A minibinder against a CatB-related O-acetyltransferase

The starting design, an 84-residue minibinder, laid two helices against a largely hydrophobic helical stretch of its target, a CatB-related O-acetyltransferase from an unclassified Halobacteriovorax.

Target sequence: MIKRLVKNTFIVFLYREIKNIFITFRNEELKLGYMITLNKAKFSSHNYIGDFSSVTNSVIGRMTYTSNNVSINNATVGQFCSIGPGVKIGLGIHPTAEFVSTHPCFYSLNKQCGKTFVDKQSFAESSRIIIKNDVWIGANAIIVDNVTIGNGAIIAAGAVVVKDVGDYEVVGGVPAKFLKYRFEQKVIDRLNQEKWWDYSFEKFNEKHCLFKDINVFLKNIK

Starting design: SASARVPGLPKTIDAEKFARLLPDRVERLFEFFGRPFDPEKVRIEPEINDDPDDDTNALYLEASPDDLPDILVFYAIAAEEYAQ

Computed backbone of the complex, before any changes:
């Protein structure tokens, strides 16, 4: 009761802003925009979450950042990802085939309308999303539950991803379709073997200038 | 202006960095809600505790009489959650 009334006032937001300051001290090199909602979120290091974003039941790898108005739910996100503004990751799921209704009052204990007709949870309402390393997700893209997005993939702005995306694939559209690979397969294989996203920062300090040209990079790694 | 001393900031928290972050977030929140906020009337400064048996620092907070109580209440709640 009191939490609902306070939730709609300036005071709830003041509390959240102060709490978010404390959260930055529990996490190595974490920066937060304002109006951030976090619930069961784990951050590796050197992360930024943009204004008005939320991260729930998710793990965020080193050097991954988001822009503003991003929602991340039930996801494992790798290192060096760039997540554009307005991206929604993890929407939840409803049963569509054997249940008479898609309404959760017939299978969920979560009481979305304050009422449930069941005494047991009988349908999993979410499924884990895996976003690997060096993924760029363009503005306003949507990633549904139970997909894996491979290393180096690019999700075009406004895309709706409804199935797995392979390593170094570029996909776009609604629903998202394969457009091209970023590199020839030989290059992709070399990048996946090198796993440069696992380099220490010391190694990046030594080799960062190699990252500006794929041919120079490949010549100068084993 | 009103002022208060708030003890109990864990020494694991960089008190000077905390003192810089809080006014900025309060100011941005006030701007979002269209509330008047005068940053020259807000002062947040660390009080570093040299006692090795005390695991906490304090903050000195100065703000308008209308704003200070809200900041104090929600600081205390957030600090308690941080401490587990």
């Amino acid at each position: 009761m009191i939490k609902r009334l306070v939730k709609n006032t300036f005071i709830v937001f003041l509390y959240r802003e102060i709490k978010n300051i404390f959260i930055t001290f529990r996490n190595e090199e974490l920066k937060l925009g304002y109006m951030i909602t976090l619930n069961k979120a784990k951050f590796s290091s050197h992360n930024y979450i943009g204004d008005f974003s939320s991260v729930t039941n998710s793990v965020i790898g080193r050097m991954t950042y988001t822009s503003n108005n991003v929602s991340i739910n039930n996801a494992t996100v790798g290192q060096f990802c760039s997540i554009g503004p307005g991206v929604k990751i993890g929407l939840g799921i409803h049963p569509t085939a054997e249940f008479v209704s898609t309404h959760p009052c017939f299978y969920s204990l979560n009481k979305q309308c304050g009422k449930t007709f069941v005494d047991k949870q009988s349908f999993a309402e979410s499924s884990r999303i895996i976003i690997k390393n060096d993924v760029w997700i363009g503005a306003n893209a949507i990633i549904v539950d139970n997909v894996t997005i491979g290393n180096g993939a690019i999700i075009a702005a406004g895309a709706v991803v409804v199935k797995d995306v392979g390593d170094y694939e570029v996909v776009g559209g609604v629903p998202a379709k394969f457009l091209k690979y970023r590199f020839e397969q030989k290059v992709i294989d070399r990048l996946n073997q090198e796993k440069w996203w696992d380099y220490s920062f010391e190694k990046f300090n030594e080799k960062h200038c190699l990252f500006k040209d794929i041919n120079v990079f490949l010549k100068n790694i084993k | 202006s009103a002022s208060a001393r708030v003890p109990g900031l864990p020494k694991t928290i960089d008190a000077e960095k905390f003192a810089r972050l809080l006014p900025d977030r309060v100011e941005r929140l006030f701007e979002f809600f269209g509330r008047p906020f005068d940053p020259e009337k807000v002062r947040i400064e660390p009080e570093i505790n040299d006692d090795p048996d005390d695991d906490t620092n304090a903050l000195y907070l100065e703000a308008s009489p209308d704003d200070l109580p809200d900041i104090l209440v929600f600081y205390a709640i957030a600090a308690e959650e941080y401490a587990q």

The binder's first helix ran from target Phe25 to Phe10 and reached the loop around target Tyr34, while its second followed the target from Ile11 to Arg26. All structures and mutational effects here were inferred from computer predictions, not measured.

Mutant 1. Leucine went in place of Asp70, which lay in the binder's second helix against target Ile11. Under this mutation, predicted affinity went up. Leu70 only brushed target Phe10, Ile11 and Leu14, while binder Phe74 gained contact with Leu14. Removing a charge from beside these greasy side chains probably mattered more than added packing. Leu70 was carried forward.

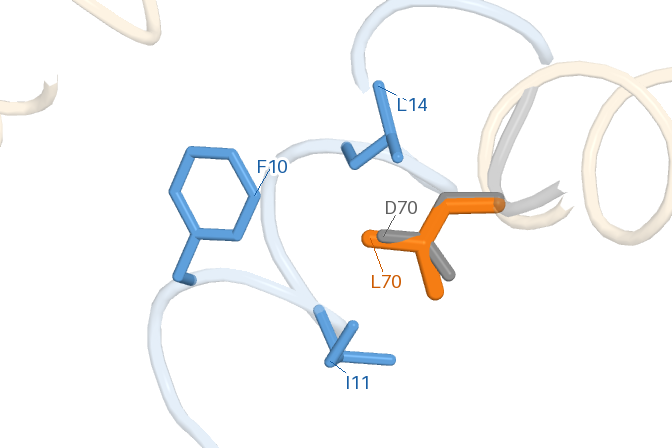
Leucine (orange) in place of Asp70 (gray), with target Phe10, Ile11 and Leu14 in blue. Each close-up shows one of several predicted models, with close polar atoms joined by dashes; the description keeps to bonds found in a majority of the models.

Mutant 2. Methionine went in place of Leu9, a first-strand residue that grazed target Phe22. This mutant's affinity was estimated to be far lower than that of the running best. It could not be placed reliably on the target, and so light a contact does not explain the loss. Leucine, which perhaps supported the binder's fold, stayed.

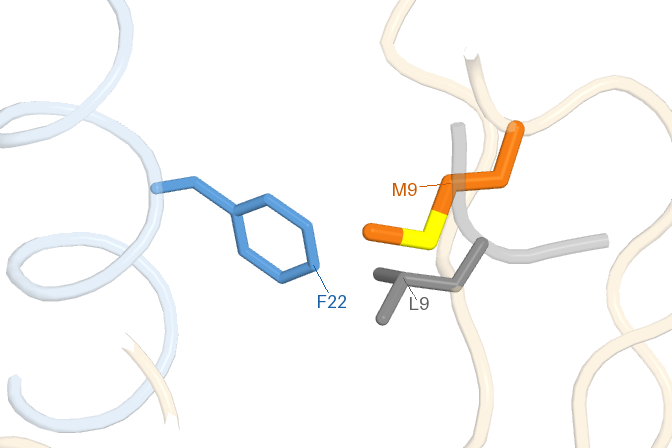
Methionine in place of Leu9, overlaid on the earlier design's pose, with target Phe22.

Mutant 3. Phenylalanine went in place of second-helix Tyr82, which touched target Phe22 and Arg26 and made a backbone hydrogen bond to the latter. Checked in silico, it looked like a major downgrade. No dependable binding arrangement emerged. Only a hydroxyl had been removed, which a backbone bond should not need, so the contacts left the loss unexplained. Tyr82 was retained.

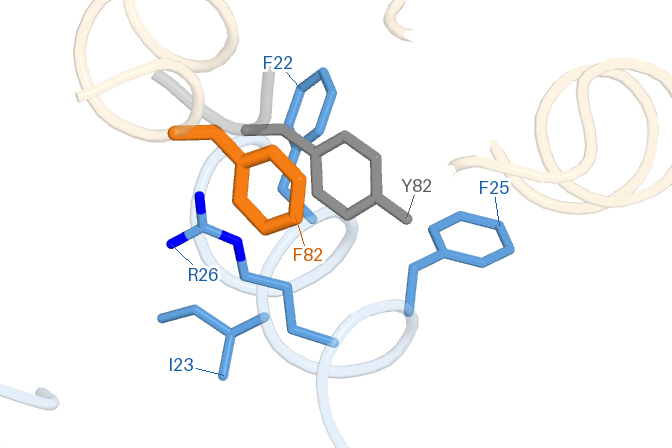
Phenylalanine in place of Tyr82, with target Phe22, Ile23, Phe25 and Arg26.

Mutant 4. Tryptophan went in place of Phe74, which rested on target Ile11, Leu14 and Tyr15 from the second helix. The mutation was worth a look, because it severely impaired predicted binding. The binder's position became uncertain, possibly because the larger indole did not fit between the helices. The running best stood.

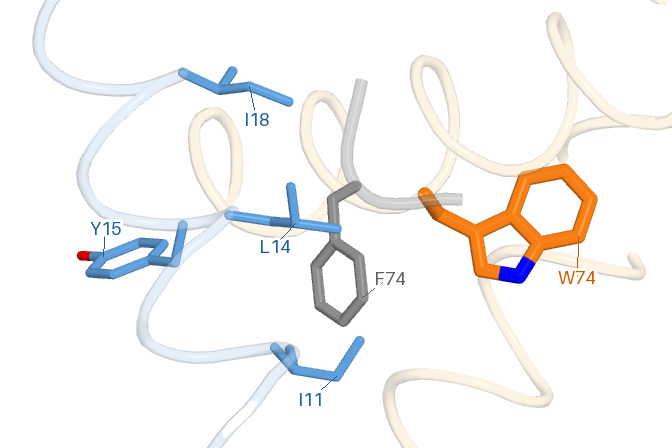
Tryptophan in place of Phe74, with target Ile11, Leu14, Tyr15 and Ile18.

Mutant 5. Phenylalanine went in place of Ile13, a binder loop residue touching target Phe22 and Phe25. Under this mutation, computed affinity went down sharply. No trustworthy complex was obtained, but a compact, branched side chain may have suited the space beside those two rings better than a third ring. Ile13 stayed.

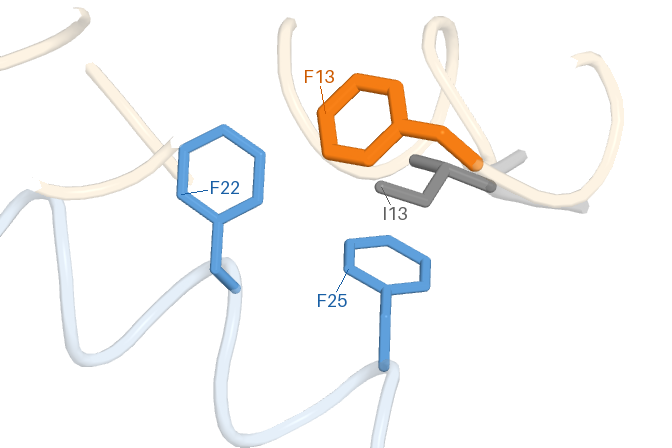
Phenylalanine in place of Ile13, overlaid on the earlier design's pose, with target Phe22 and Phe25.

Mutant 6. Valine went in place of first-helix Leu29, which sat among target Phe10, Phe13, Leu14 and Met35. The mutant's affinity was estimated to be far higher than that of the running best. Val29 kept those partners and added target Glu17, while binder Val26 now reached target Leu14. The shorter side chain plausibly let the helix settle closer. Val29 joined Leu70 in the running best.

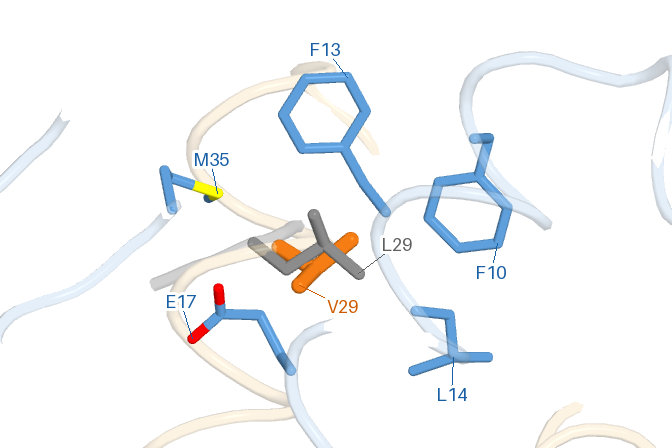
Valine in place of Leu29, with target Phe10, Phe13, Leu14, Glu17 and Met35.

Mutant 7. This combined valine in place of Ile13, phenylalanine in place of Arg25 and glutamine in place of Phe74. Ile13 and Phe74 had held the hydrophobic contacts described above. First-helix Arg25 had touched target Ile21 and Tyr34, formed a salt bridge with Glu17 and hydrogen-bonded to the target backbone at Leu32 and Gly33. Checked in silico, the set looked like a steep downgrade and was dropped. Its placement was unreliable. Phenylalanine cannot supply arginine's polar bonds, and glutamine is poorly suited to a greasy patch, but no single cause was isolated.

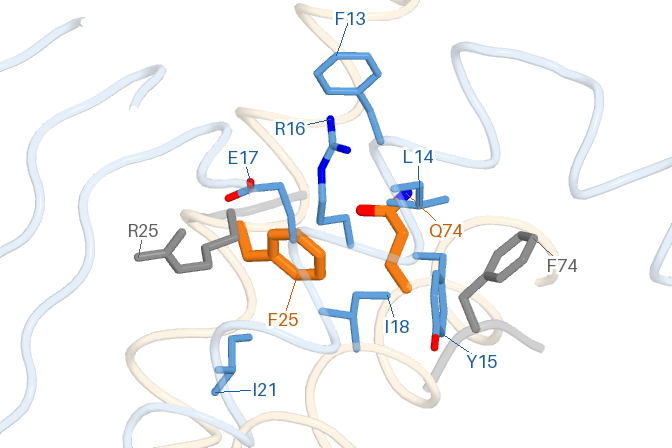
Phenylalanine in place of Arg25 and glutamine in place of Phe74, overlaid on the earlier design's pose, with target residues including Leu14, Tyr15, Glu17 and Ile21.

Mutant 8. Tyrosine went in place of each of Leu21, Phe30 and Leu70. In the first helix, Leu21 had met target Ile21 and Phe25, and Phe30 had met target Phe10; Leu70 had skimmed target Phe10 and Leu14. The combination merited a look, because it impaired modelled binding. Tyr21 and Tyr30 kept the old partners, and Tyr70 leaned on target Ile11. Hydroxyls near nonpolar surface may have been costly, though the contacts showed no clear culprit. None was kept.

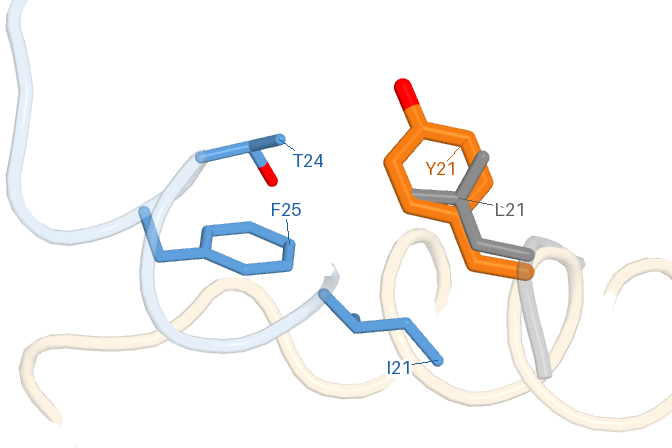
Tyrosine in place of Leu21, with target Ile21, Thr24 and Phe25.

Mutant 9. Valine went in place of both Ile13 and Lys17, and phenylalanine in place of Arg28. Ile13 had touched target Phe22 and Phe25, while first-helix Lys17 and Arg28 had lain against target Phe25 and Tyr34, respectively. Under these mutations, predicted affinity fell a long way. With no credible complex to inspect, the cause remained open, although losing two positive charges might have contributed. The running best was unchanged.

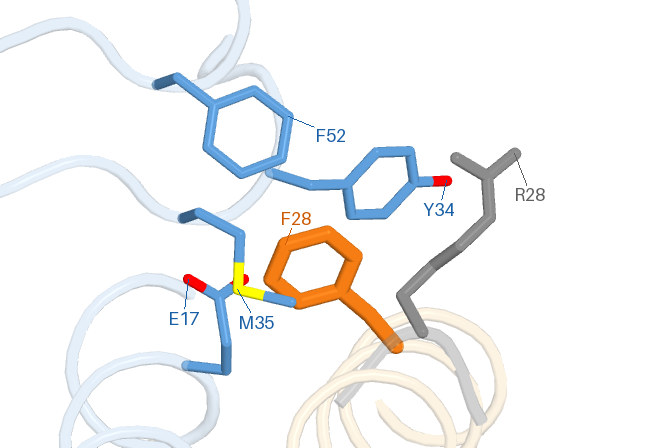
Phenylalanine in place of Arg28, overlaid on the earlier design's pose, with target Glu17, Tyr34, Met35 and Phe52.

Mutant 10. This put lysine in place of Asp14, alanine in place of Val29 and histidine in place of Tyr82. Asp14, in a loop, had grazed target Phe25; Val29 had filled the patch around target Phe13; Tyr82 had engaged target Phe22 and Arg26. Affinity was estimated to be far below that of the running best, and the set was discarded. Lys14 still grazed Phe25, and His82 added a hydrogen bond to Arg26, but Ala29 lost target Phe10, Glu17 and Met35. Alanine was perhaps too small, though it was not tested alone.

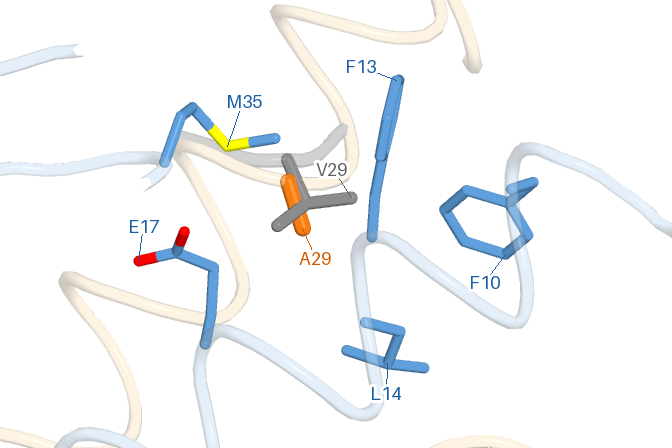
Alanine in place of Val29, with target Phe10, Phe13, Leu14, Glu17 and Met35.

Mutant 11. The first helix received leucine in place of Phe18, glutamine in place of Asp24 and serine in place of Phe32. Phe18 had contacted target Ile21, Phe22 and Phe25; Asp24 had hydrogen-bonded to target Tyr34; Phe32 had covered target Met35 and Phe52. Checked in silico, this looked like a downgrade. Leu18 lost Ile21, Gln24 made no lasting contact, and Ser32 traded its packing for a hydrogen bond to Tyr34. Binder Leu21 and Arg25 also let go of target Phe25 and Tyr34, respectively. The combined loss of packing was the likely cause, and none was retained.

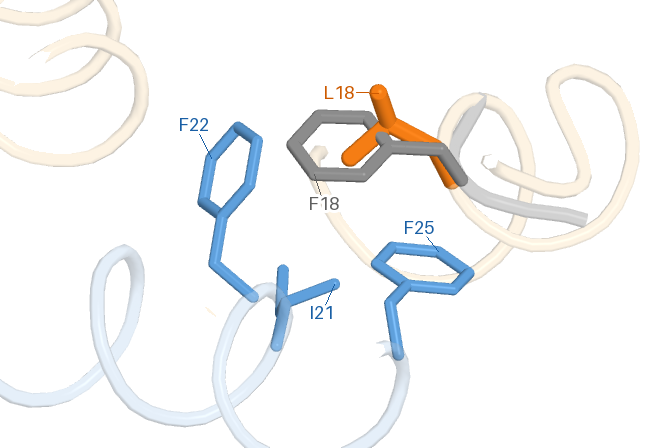
Leucine in place of Phe18, with target Ile21, Phe22 and Phe25.

Mutant 12. Phenylalanine went in place of first-helix Leu22, which nestled against target Ile18 and Ile21. It was worth a look, because it greatly weakened predicted binding. The mutant found no convincing seat on the target, perhaps because a rigid ring crowded a space that leucine fitted. Leu22 stayed.

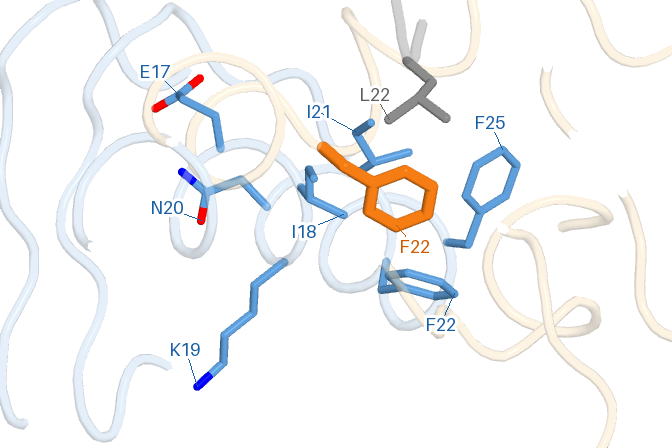
Phenylalanine in place of Leu22, overlaid on the earlier design's pose, with target residues including Ile18, Ile21 and Phe22.

Mutant 13. This combined proline in place of Asp50, methionine in place of Phe74 and leucine in place of Ile77. Asp50, in a loop, had no consistent target contact. Phe74 had touched target Ile11, Leu14 and Tyr15, sharing the last with second-helix Ile77. Under these mutations, computed affinity went up. Met74 and Leu77 kept the same partners, and Pro50 remained off the interface. Binder Tyr75 gained target Ile18, binder Ala78 gained Tyr15, and binder Glu81 shifted its packing from Tyr15 to target Lys19. Flexible methionine may have eased the helix into place, or proline may have steadied its loop, but the credit could not be divided. All three were carried forward.

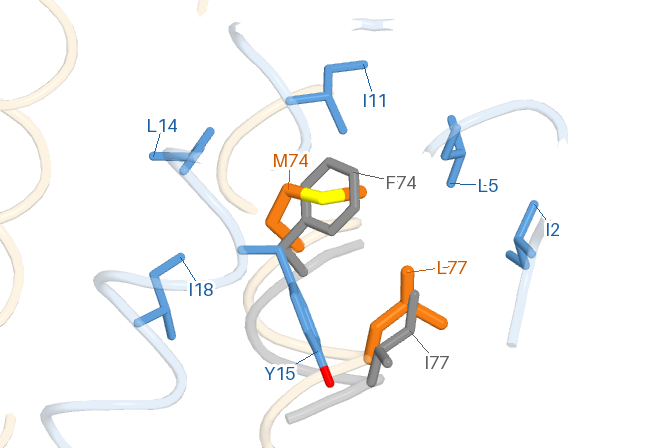
Methionine in place of Phe74 and leucine in place of Ile77, with target residues including Ile11, Leu14, Tyr15 and Ile18.

Mutant 14. This put phenylalanine in place of Ile13, threonine in place of Val29 and leucine in place of Ile71. Ile13 had met target Phe22 and Phe25; Val29 had met target Phe10, Phe13, Leu14 and Glu17; second-helix Ile71 had brushed target Leu14 and Ile18. Affinity was estimated to be much lower than that of the running best, which stood. The new phenylalanine kept its predecessor's partners, Leu71 rested on Leu14, and Thr29 lost Glu17 but hydrogen-bonded to target Tyr34. Among other shifts, binder Arg28 gained a salt bridge with target Asp51, while binder Leu9 and Asp24 lost their contacts. Phenylalanine at binder position 13 was a plausible cause, having fared badly alone.

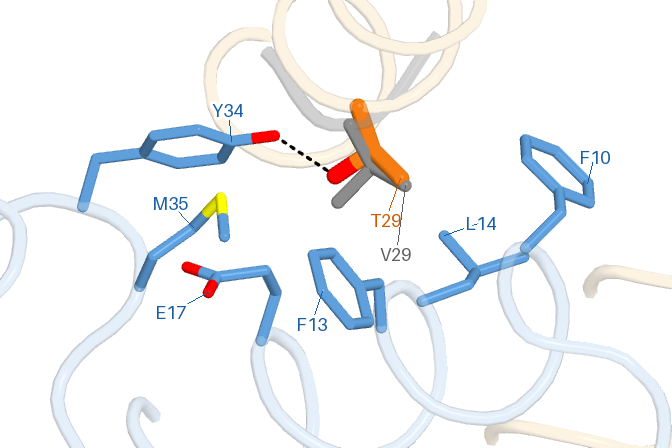
Threonine in place of Val29, with target Phe10, Phe13, Leu14, Glu17, Tyr34 and Met35.

Mutant 15. Methionine went in place of Arg35, a binder loop residue lying against target Phe10. Checked in silico, it looked like a large downgrade. The binding geometry was left in doubt. Arginine may have offered the ring a cation–π interaction that neutral methionine could not, and it was retained.

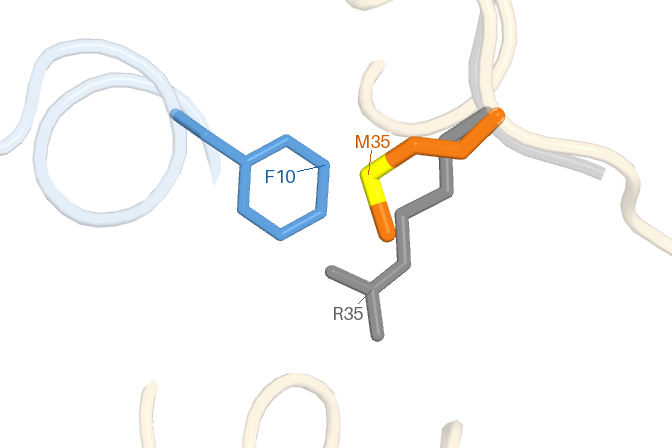
Methionine in place of Arg35, overlaid on the earlier design's pose, with target Phe10.

The best design overall was mutant 13, carrying Val29, Pro50, Leu70, Met74 and Leu77. It was predicted to bind far better than the start, with a confidently modelled interface.

Final design: SASARVPGLPKTIDAEKFARLLPDRVERVFEFFGRPFDPEKVRIEPEINPDPDDDTNALYLEASPDDLPLILVMYALAAEEYAQ

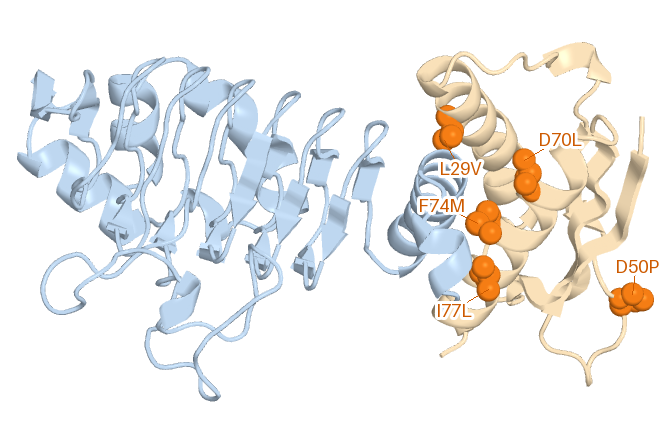
The final complex, with the target pale blue, the binder pale orange and side chains that differ from the start as orange spheres.

For this target, the predictions favored closely fitted hydrophobic side chains. Around target Phe10 to Tyr15, they preferred valine to leucine at binder position 29 and leucine to aspartate at 70, and they favored Met74 and Leu77 as a set with Pro50. Binder Phe30, Phe32 and Phe33 supplied aromatic packing nearby, while binder Leu9, Ile13, Phe18, Leu22, Ala78 and Tyr82 covered the target from Ile18 to Arg26. Charged partners edged this surface: binder Arg25 with target Glu17, binder Glu81 with target Tyr15 and Lys19, and binder Asp24 with target Tyr34. The predictions argued against bulkier aromatic side chains at binder positions 13, 22 and 74, methionine at 9 or 35, and removing the hydroxyl of Tyr82.